# Designing a minibinder for the TATA-box-binding protein

The TATA-box-binding protein of Sulfolobus acidocaldarius poses a problem of mixed chemistry. Its β-strands expose valines and leucines among asparagines and threonines, with phenylalanines and charged side chains nearby. A binder must cover the nonpolar patches without stranding the polar groups between them.

Target sequence: MIPDEIPYKAVVNIENIVATVTLDQTLDLYAMERSVPNVEYDPDQFPGLIFRLESPKITSLIFKSGKMVVTGAKSTDELIKAVKRIIKTLKKYGMQLTGKPKIQIQNIVASANLHVIVNLDKAAFLLENNMYEPEQFPGLIYRMDEPRVVLLIFSSGKMVITGAKREDEVHKAVKKIFDKLVELDCVKPVEEEELEF

Starting minibinder, 68 residues: MRRYSRRERRRLRRLARRLLQIFAETTREIFPDFSDIGIRAIARSNALSLADHPDVAGIVEMVAELDR

Predicted structure:
């Protein structure tokens, strides 16, 4: 007999992208600190120059090697626009930048809603590679091997996924954990609004 | 980490904490109600994603080794 299935109705949102950007040249970070407004550079504290954009909020770590780490973008389009804006700013303040930047996504942080209630005590007992200490954090922290991601799973059916390099890995991970939680009988439907008689 | 002196390991540990702080700050803007454990899990994931970045590889190696 085939057991009743709970439908898969996940909603996924990208919340943050961490990317590396490679410029084909070295950069003088002291010159940048002197000329570019609103930057932070203290190599005793951190070897990169910290450059922040507002609206949207983007944080960039710029190294003398010409490599950068860019974080804060919520889409690939926003990431590309942010990189272009960073390069334009550096050129405005005297940096001679001639090459094409190479952008590589290194990490995606996403949120998802499974639209089910999750029994986290049961899930923590039955799942491998997890930590669940609700007095310290209300989510179950699960390490998935394939795709290689970390999931923060809440009893509400909401979750955070981090460690993916591609958006399809996020979707695969969400589907995979949903199917596993259903198989382990760790979920129940969200109750609908009650009808009054 | 056997290729680093005691002084250099102490320096790398400080830098690793700073890198984690940078990612924790951006993460808390997204999830302001998370406790430090949740924020740290995401910040560690962000920092560890940079393992092949030569400018921070030693720092990232120390993030992986941090006693927290």
């Amino acid at each position: 007999m085939i057991p009743d299935e709970i439908p898969y109705k996940a909603v996924v949102n990208i919340e943050n992208i961490v990317a590396t950007v490679t410029l084909d040249q070295t950069l003088d970070l002291y010159a940048m600190e002197r000329s570019v407004p609103n930057v932070e550079y203290d190599p005793d504290q951190f070897p990169g120059l910290i450059f922040r954009l507002e609206s949207p909020k983007i944080t960039s770590l710029i190294f003398k090697s010409g490599k950068m780490v860019v974080t804060g973008a919520k889409s690939t389009d926003e990431l590309i626009k942010a990189v272009k804006r960073i390069i334009k700013t550096l050129k405005k303040y005297g940096m001679q930048l001639t090459g094409k930047p190479k952008i590589q996504i290194q990490n995606i942080v996403a949120s998802a809603n499974l639209h089910v209630i999750v029994n986290l005590d049961k899930a923590a007992f039955l799942l491998e590679n997890n930590m669940y200490e609700p007095e310290q954090f209300p989510g179950l922290i699960y390490r998935m091997d394939e795709p290689r991601v970390v999931l923060l799973i809440f009893s509400s059916g909401k979750m955070v996924i981090t460690g993916a390099k591609r958006e399809d890995e996020v979707h695969k991970a969400v589907k995979k954990i949903f199917d596993k939680l259903v198989e382990l009988d760790c979920v129940k439907p969200v109750e609908e609004e009650e009808l009054e008689f | 980490m056997r290729r680093y002196s005691r002084r250099e390991r102490r320096r790398l540990r400080r830098l690793a904490r700073r890198l984690l702080q940078i990612f924790a700050e951006t993460t808390r803007e997204i999830f302001p109600d998370f406790s430090d454990i949740g924020i740290r899990a995401i910040a560690r994931s962000n920092a560890l994603s940079l393992a092949d970045h030569p400018d921070v590889a030693g720092i990232v190696e120390m993030v992986a080794e941090l006693d927290r």

All structures and binding outcomes here come from computation, not measurement. Each round makes replacements in the incumbent, the best binder so far. The first incumbent is the starting design, which cannot be placed reliably on the target.

Round 1. L19F changes a helix 1 leucine whose contacts are unknown. In this variant, predicted binding is as poor as in the incumbent. The placement remains uncertain, leaving no contacts to interpret, and Leu19 stays.

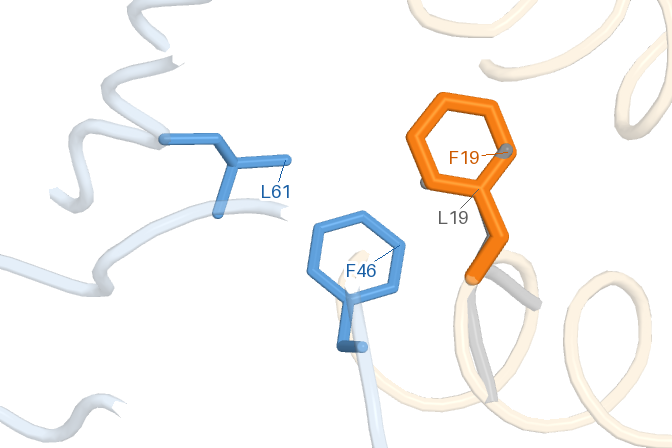
L19F with target Phe46 and Leu61, the old side chain gray, the new one orange and the target's residues blue. Only one of the repeated predictions is pictured each time, with dashes for its possible hydrogen bonds; only those that persist from model to model count as bonds in the text.

Round 2. H53D replaces a loop histidine, also without known partners. The computed verdict on binding: improved. Asp53 grazes target Thr20, Lys67 and Val69, and its negative charge may suit the lysine. H53D is carried forward.

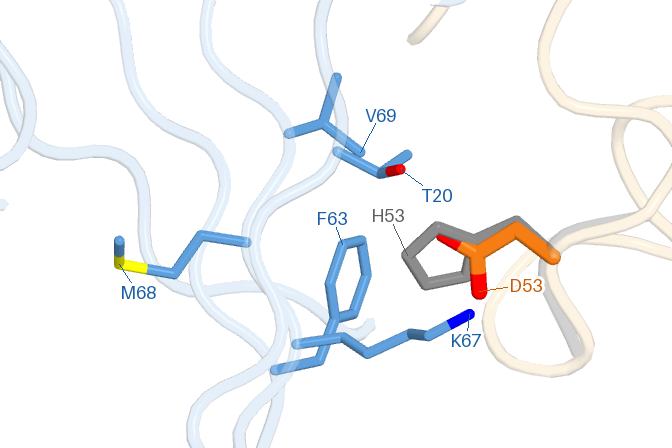
H53D with target Thr20, Phe63, Lys67 and Val69.

Round 3. R17E and N46D come together. Binder Arg17 has no lasting target contact, while Asn46, in helix 2, rests on target Val18 and hydrogen-bonds to Asn107. Against the incumbent, the variant's predicted binding is judged far better. Asp46 keeps both partners, Glu17 still has none, and binder Leu15 eases off target Pro47. These contacts do not explain the gain. Reducing the binder's positive charge may help, but neither replacement can be credited alone. Both are kept.

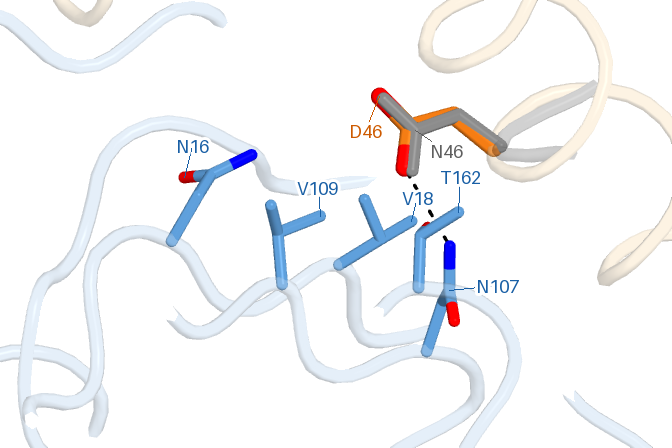
N46D with target Asn16, Val18 and Asn107.

Round 4. D53H restores histidine where the aspartate now lies against target Lys67. Owing to this replacement, the modelled complex weakens greatly. The binder no longer has a dependable placement, which supports the idea that an acid near that lysine helps position it. Asp53 stays.

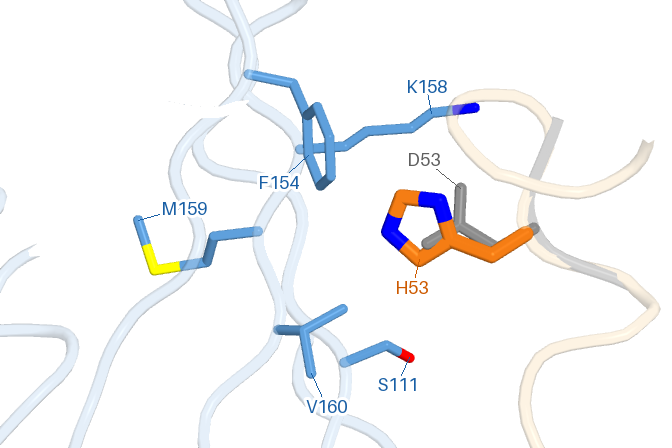
D53H, the old binder laid onto the new pose, with target Ser111, Phe154, Lys158 and Val160.

Round 5. L15E and L19F both alter helix 1. Leu15 skims target Gln45, Phe46 and Pro47, and binder Leu19 sits against that same phenylalanine. Grafting the pair onto the incumbent greatly improves its predicted grip. Glu15 settles on target Pro47, and Phe19 reaches target Leu61 as well as Phe46. Binder Arg14, Leu50 and Ile59 gain contacts with target Gln45, Val18 and Phe46 respectively, suggesting a closer overall fit. Both replacements are kept.

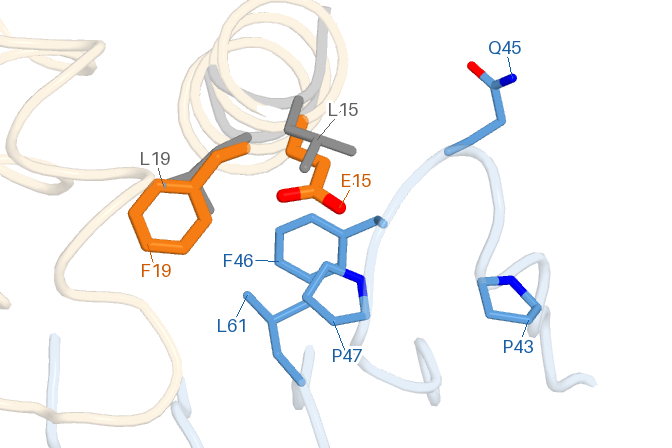
L15E and L19F with target Gln45, Phe46, Pro47 and Leu61.

Round 6. S35D replaces a loop serine that hydrogen-bonds to the backbone of target Gln136. Given this change, predicted binding drops sharply. Asp35 only brushes target Gln136, Phe137 and Pro138, although binder Phe31 gains target Phe197. The likely cost is the lost hydrogen bond, since a hydroxyl can donate one and a carboxylate cannot. Ser35 stays.

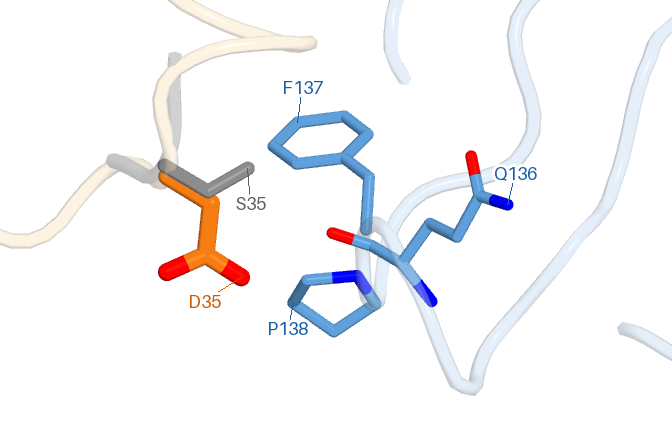
S35D with target Gln136, Phe137 and Pro138.

Round 7. G38Y and D46S alter helix 2, where Gly38 scarcely meets target Phe137 and Leu152, and Asp46 engages target Val18 and Asn107. In this variant, the modelled association is far weaker than in the incumbent. Tyr38 presses on target Phe137, Ile141 and Leu152, while Ser46 keeps the hydrogen bond but loses the valine. Binder Thr26 gains a contact, but Phe23, Ile30 and Phe31 each lose one. Added bulk at 38 or the loss of aspartate at 46 could be responsible, and neither replacement is kept.

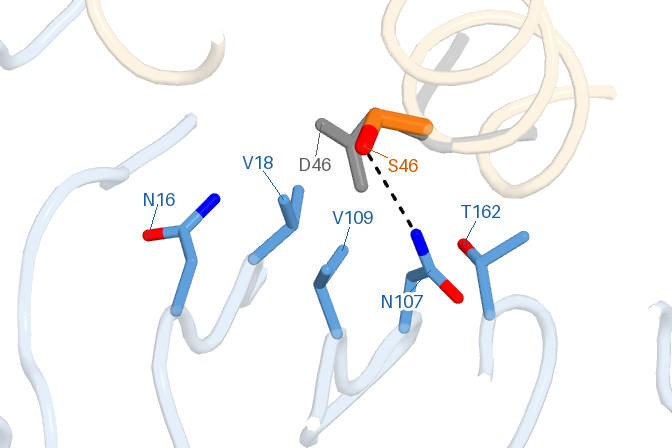
D46S with target Asn16, Val18 and Asn107.

Round 8. F19L removes the ring that touches target Phe46 and Leu61. The computed verdict on binding: steady. Leu19 retains only the phenylalanine contact, and binder Leu50 loses target Val18. The ring appears dispensable, which points to L15E as the main source of the gain in round 5. The incumbent keeps Phe19.

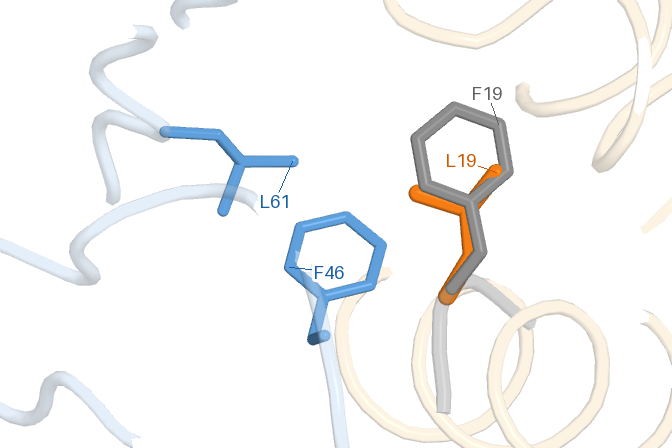
F19L with target Phe46 and Leu61.

Round 9. G38W acts alone on the glycine lying near target Phe137 and Leu152. Against the incumbent, predicted binding is judged far worse. Trp38 covers both of these plus target Pro138, Gly139 and Phe154, yet binder Glu29, Phe31 and Phe34 lose their packing against target Lys57, Glu15 and Phe137 respectively. The large ring probably props the surfaces apart, gaining contacts at its neighbours' expense. Gly38 stays.

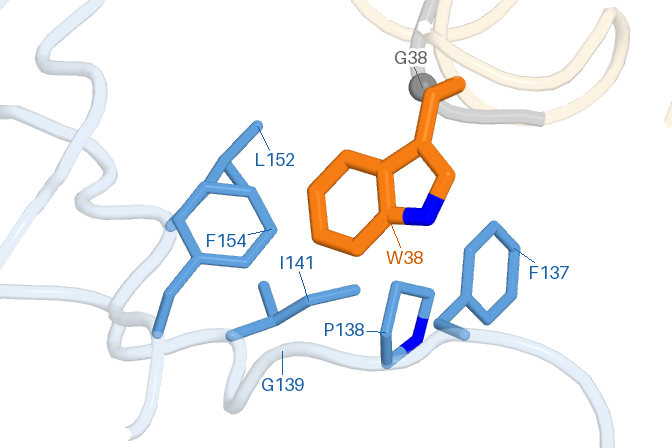
G38W with target Phe137, Pro138, Gly139, Leu152 and Phe154.

Round 10. R18K replaces a helix 1 arginine that forms a salt bridge with target Glu40, lies on Phe46 and approaches the like-charged Arg52. With this replacement, the modelled complex holds about as before. Lys18 preserves the bridge and the packing, and is no longer close to the target arginine. Either long, positive side chain seems to serve, and Arg18 stays.

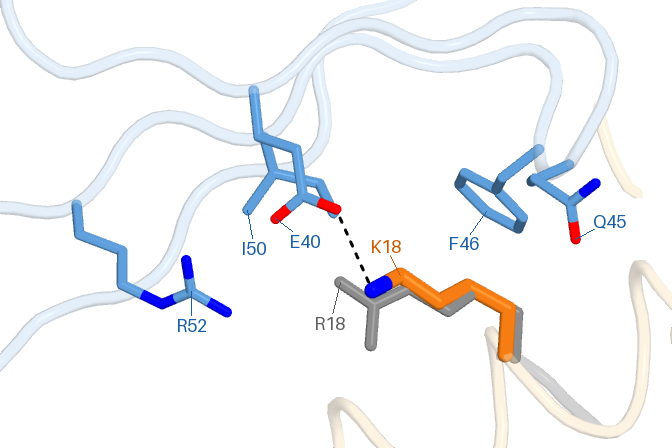
R18K with target Glu40, Phe46 and Arg52.

Round 11. T26I accompanies G38E. Thr26, in helix 1, lightly touches target Asn16, Thr59, Thr71 and Gly72, as binder Gly38 does target Phe137 and Leu152. Given the pair, predicted binding drops steeply. Ile26 meets target Gly72 and Glu38 meets target Phe137, but binder Phe31 and Phe34 lose contacts and Ser35 loses its hydrogen bond. The resemblance to round 9 suggests crowding at 38, though T26I may contribute. Neither is kept.

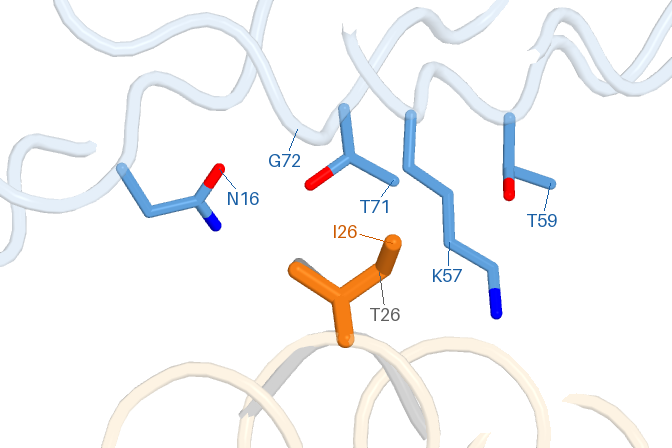
T26I with target Asn16, Thr59, Thr71 and Gly72.

Round 12. E15Y and I37P replace a glutamate resting on target Pro47 and a helix 2 isoleucine against target Gln136 and Phe137. Grafting them onto the incumbent leaves its predicted grip about unchanged. Tyr15 spreads over target Gln45, Phe46 and Pro47 and hydrogen-bonds to the Pro43 backbone, while binder Pro37 keeps the isoleucine's partners. Binder Arg68 reaches target Met131 but nears the like-charged Arg143, and binder Arg14, Phe23 and Ile59 each lose a contact. Gains and losses may cancel, and the incumbent stands.

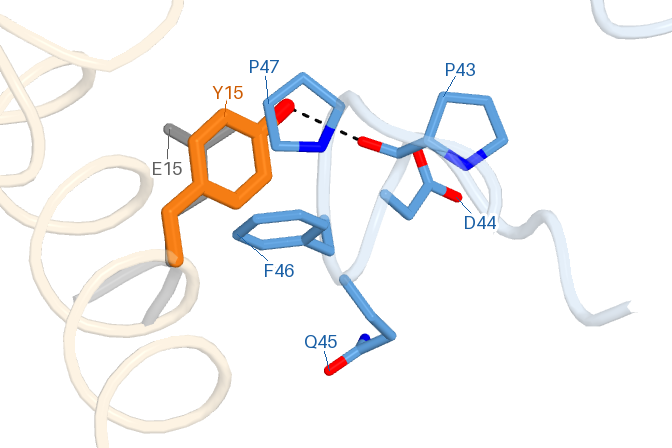
E15Y with target Pro43, Gln45, Phe46 and Pro47.

Round 13. L50I reshapes a helix 2 leucine nestled against target Val18, Val69 and Gln106. In this variant, the predicted association is much weaker than in the incumbent. Ile50 retains only target Val69, and binder Phe31 loses target Glu15, although Asp53 gains a salt bridge with target Lys67. Isoleucine branches closer to the backbone and probably cannot span the same patch. Leu50 stays.

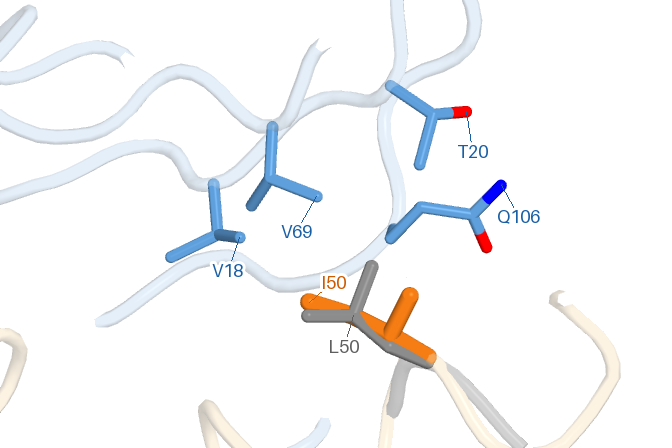
L50I with target Val18, Thr20, Val69 and Gln106.

Round 14. I42Y and L50S change two helix 2 residues. Ile42 lies on target Val109, Leu152 and Val160, and Leu50 on target Val18, Val69 and Gln106. The computed verdict on binding: greatly worsened. The binder cannot be placed with confidence, so its contacts are unknown. Tyrosine may crowd one nonpolar patch and serine may leave the other uncovered, but their effects cannot be separated. Neither is kept.

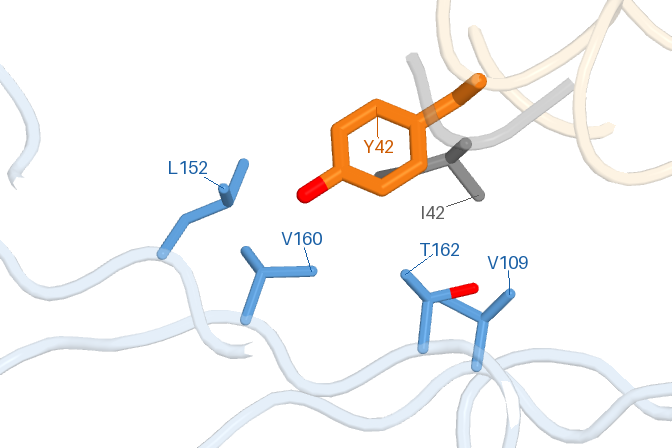
I42Y with target Val109, Leu152, Val160 and Thr162.

The best design is the incumbent from round 5, carrying L15E, R17E, L19F, N46D and H53D. It is predicted to bind far better than the start, with a confidently modelled interface.

Final sequence: MRRYSRRERRRLRREAERFLQIFAETTREIFPDFSDIGIRAIARSDALSLADDPDVAGIVEMVAELDR

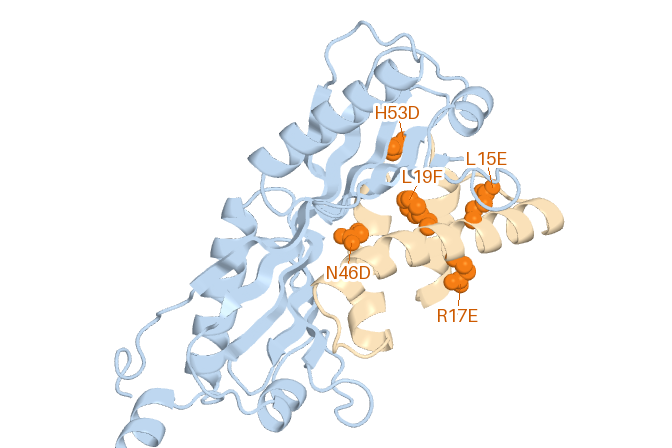
The final complex, target pale blue and binder pale orange, with side chains that differ from the start as orange spheres.

The predictions favor a binder that lays closely fitting nonpolar side chains across the target's strands. Binder Ile22, Phe23, Phe31, Phe34, Ile42 and Leu50 supply much of this cover, though only Leu50 is tested alone, and there shape appears to matter. Position 19 accepts leucine or phenylalanine against target Phe46.

Around that core, they favor aspartate at 53 beside target Lys67, serine at 35 for the backbone of target Gln136, and arginine or lysine at 18 for target Glu40. Glutamate is preferred to leucine at 15, and Glu17 and Asp46 are supported as a pair. In the model, binder Ser45 and Asp46 hydrogen-bond to target Asn107, while binder Glu25 and Glu29 form salt bridges with target Arg52 and Lys57.

The changes to avoid are histidine at 53, aspartate at 35, isoleucine at 50 and large side chains in place of Gly38, where added local contact accompanies losses elsewhere in the interface.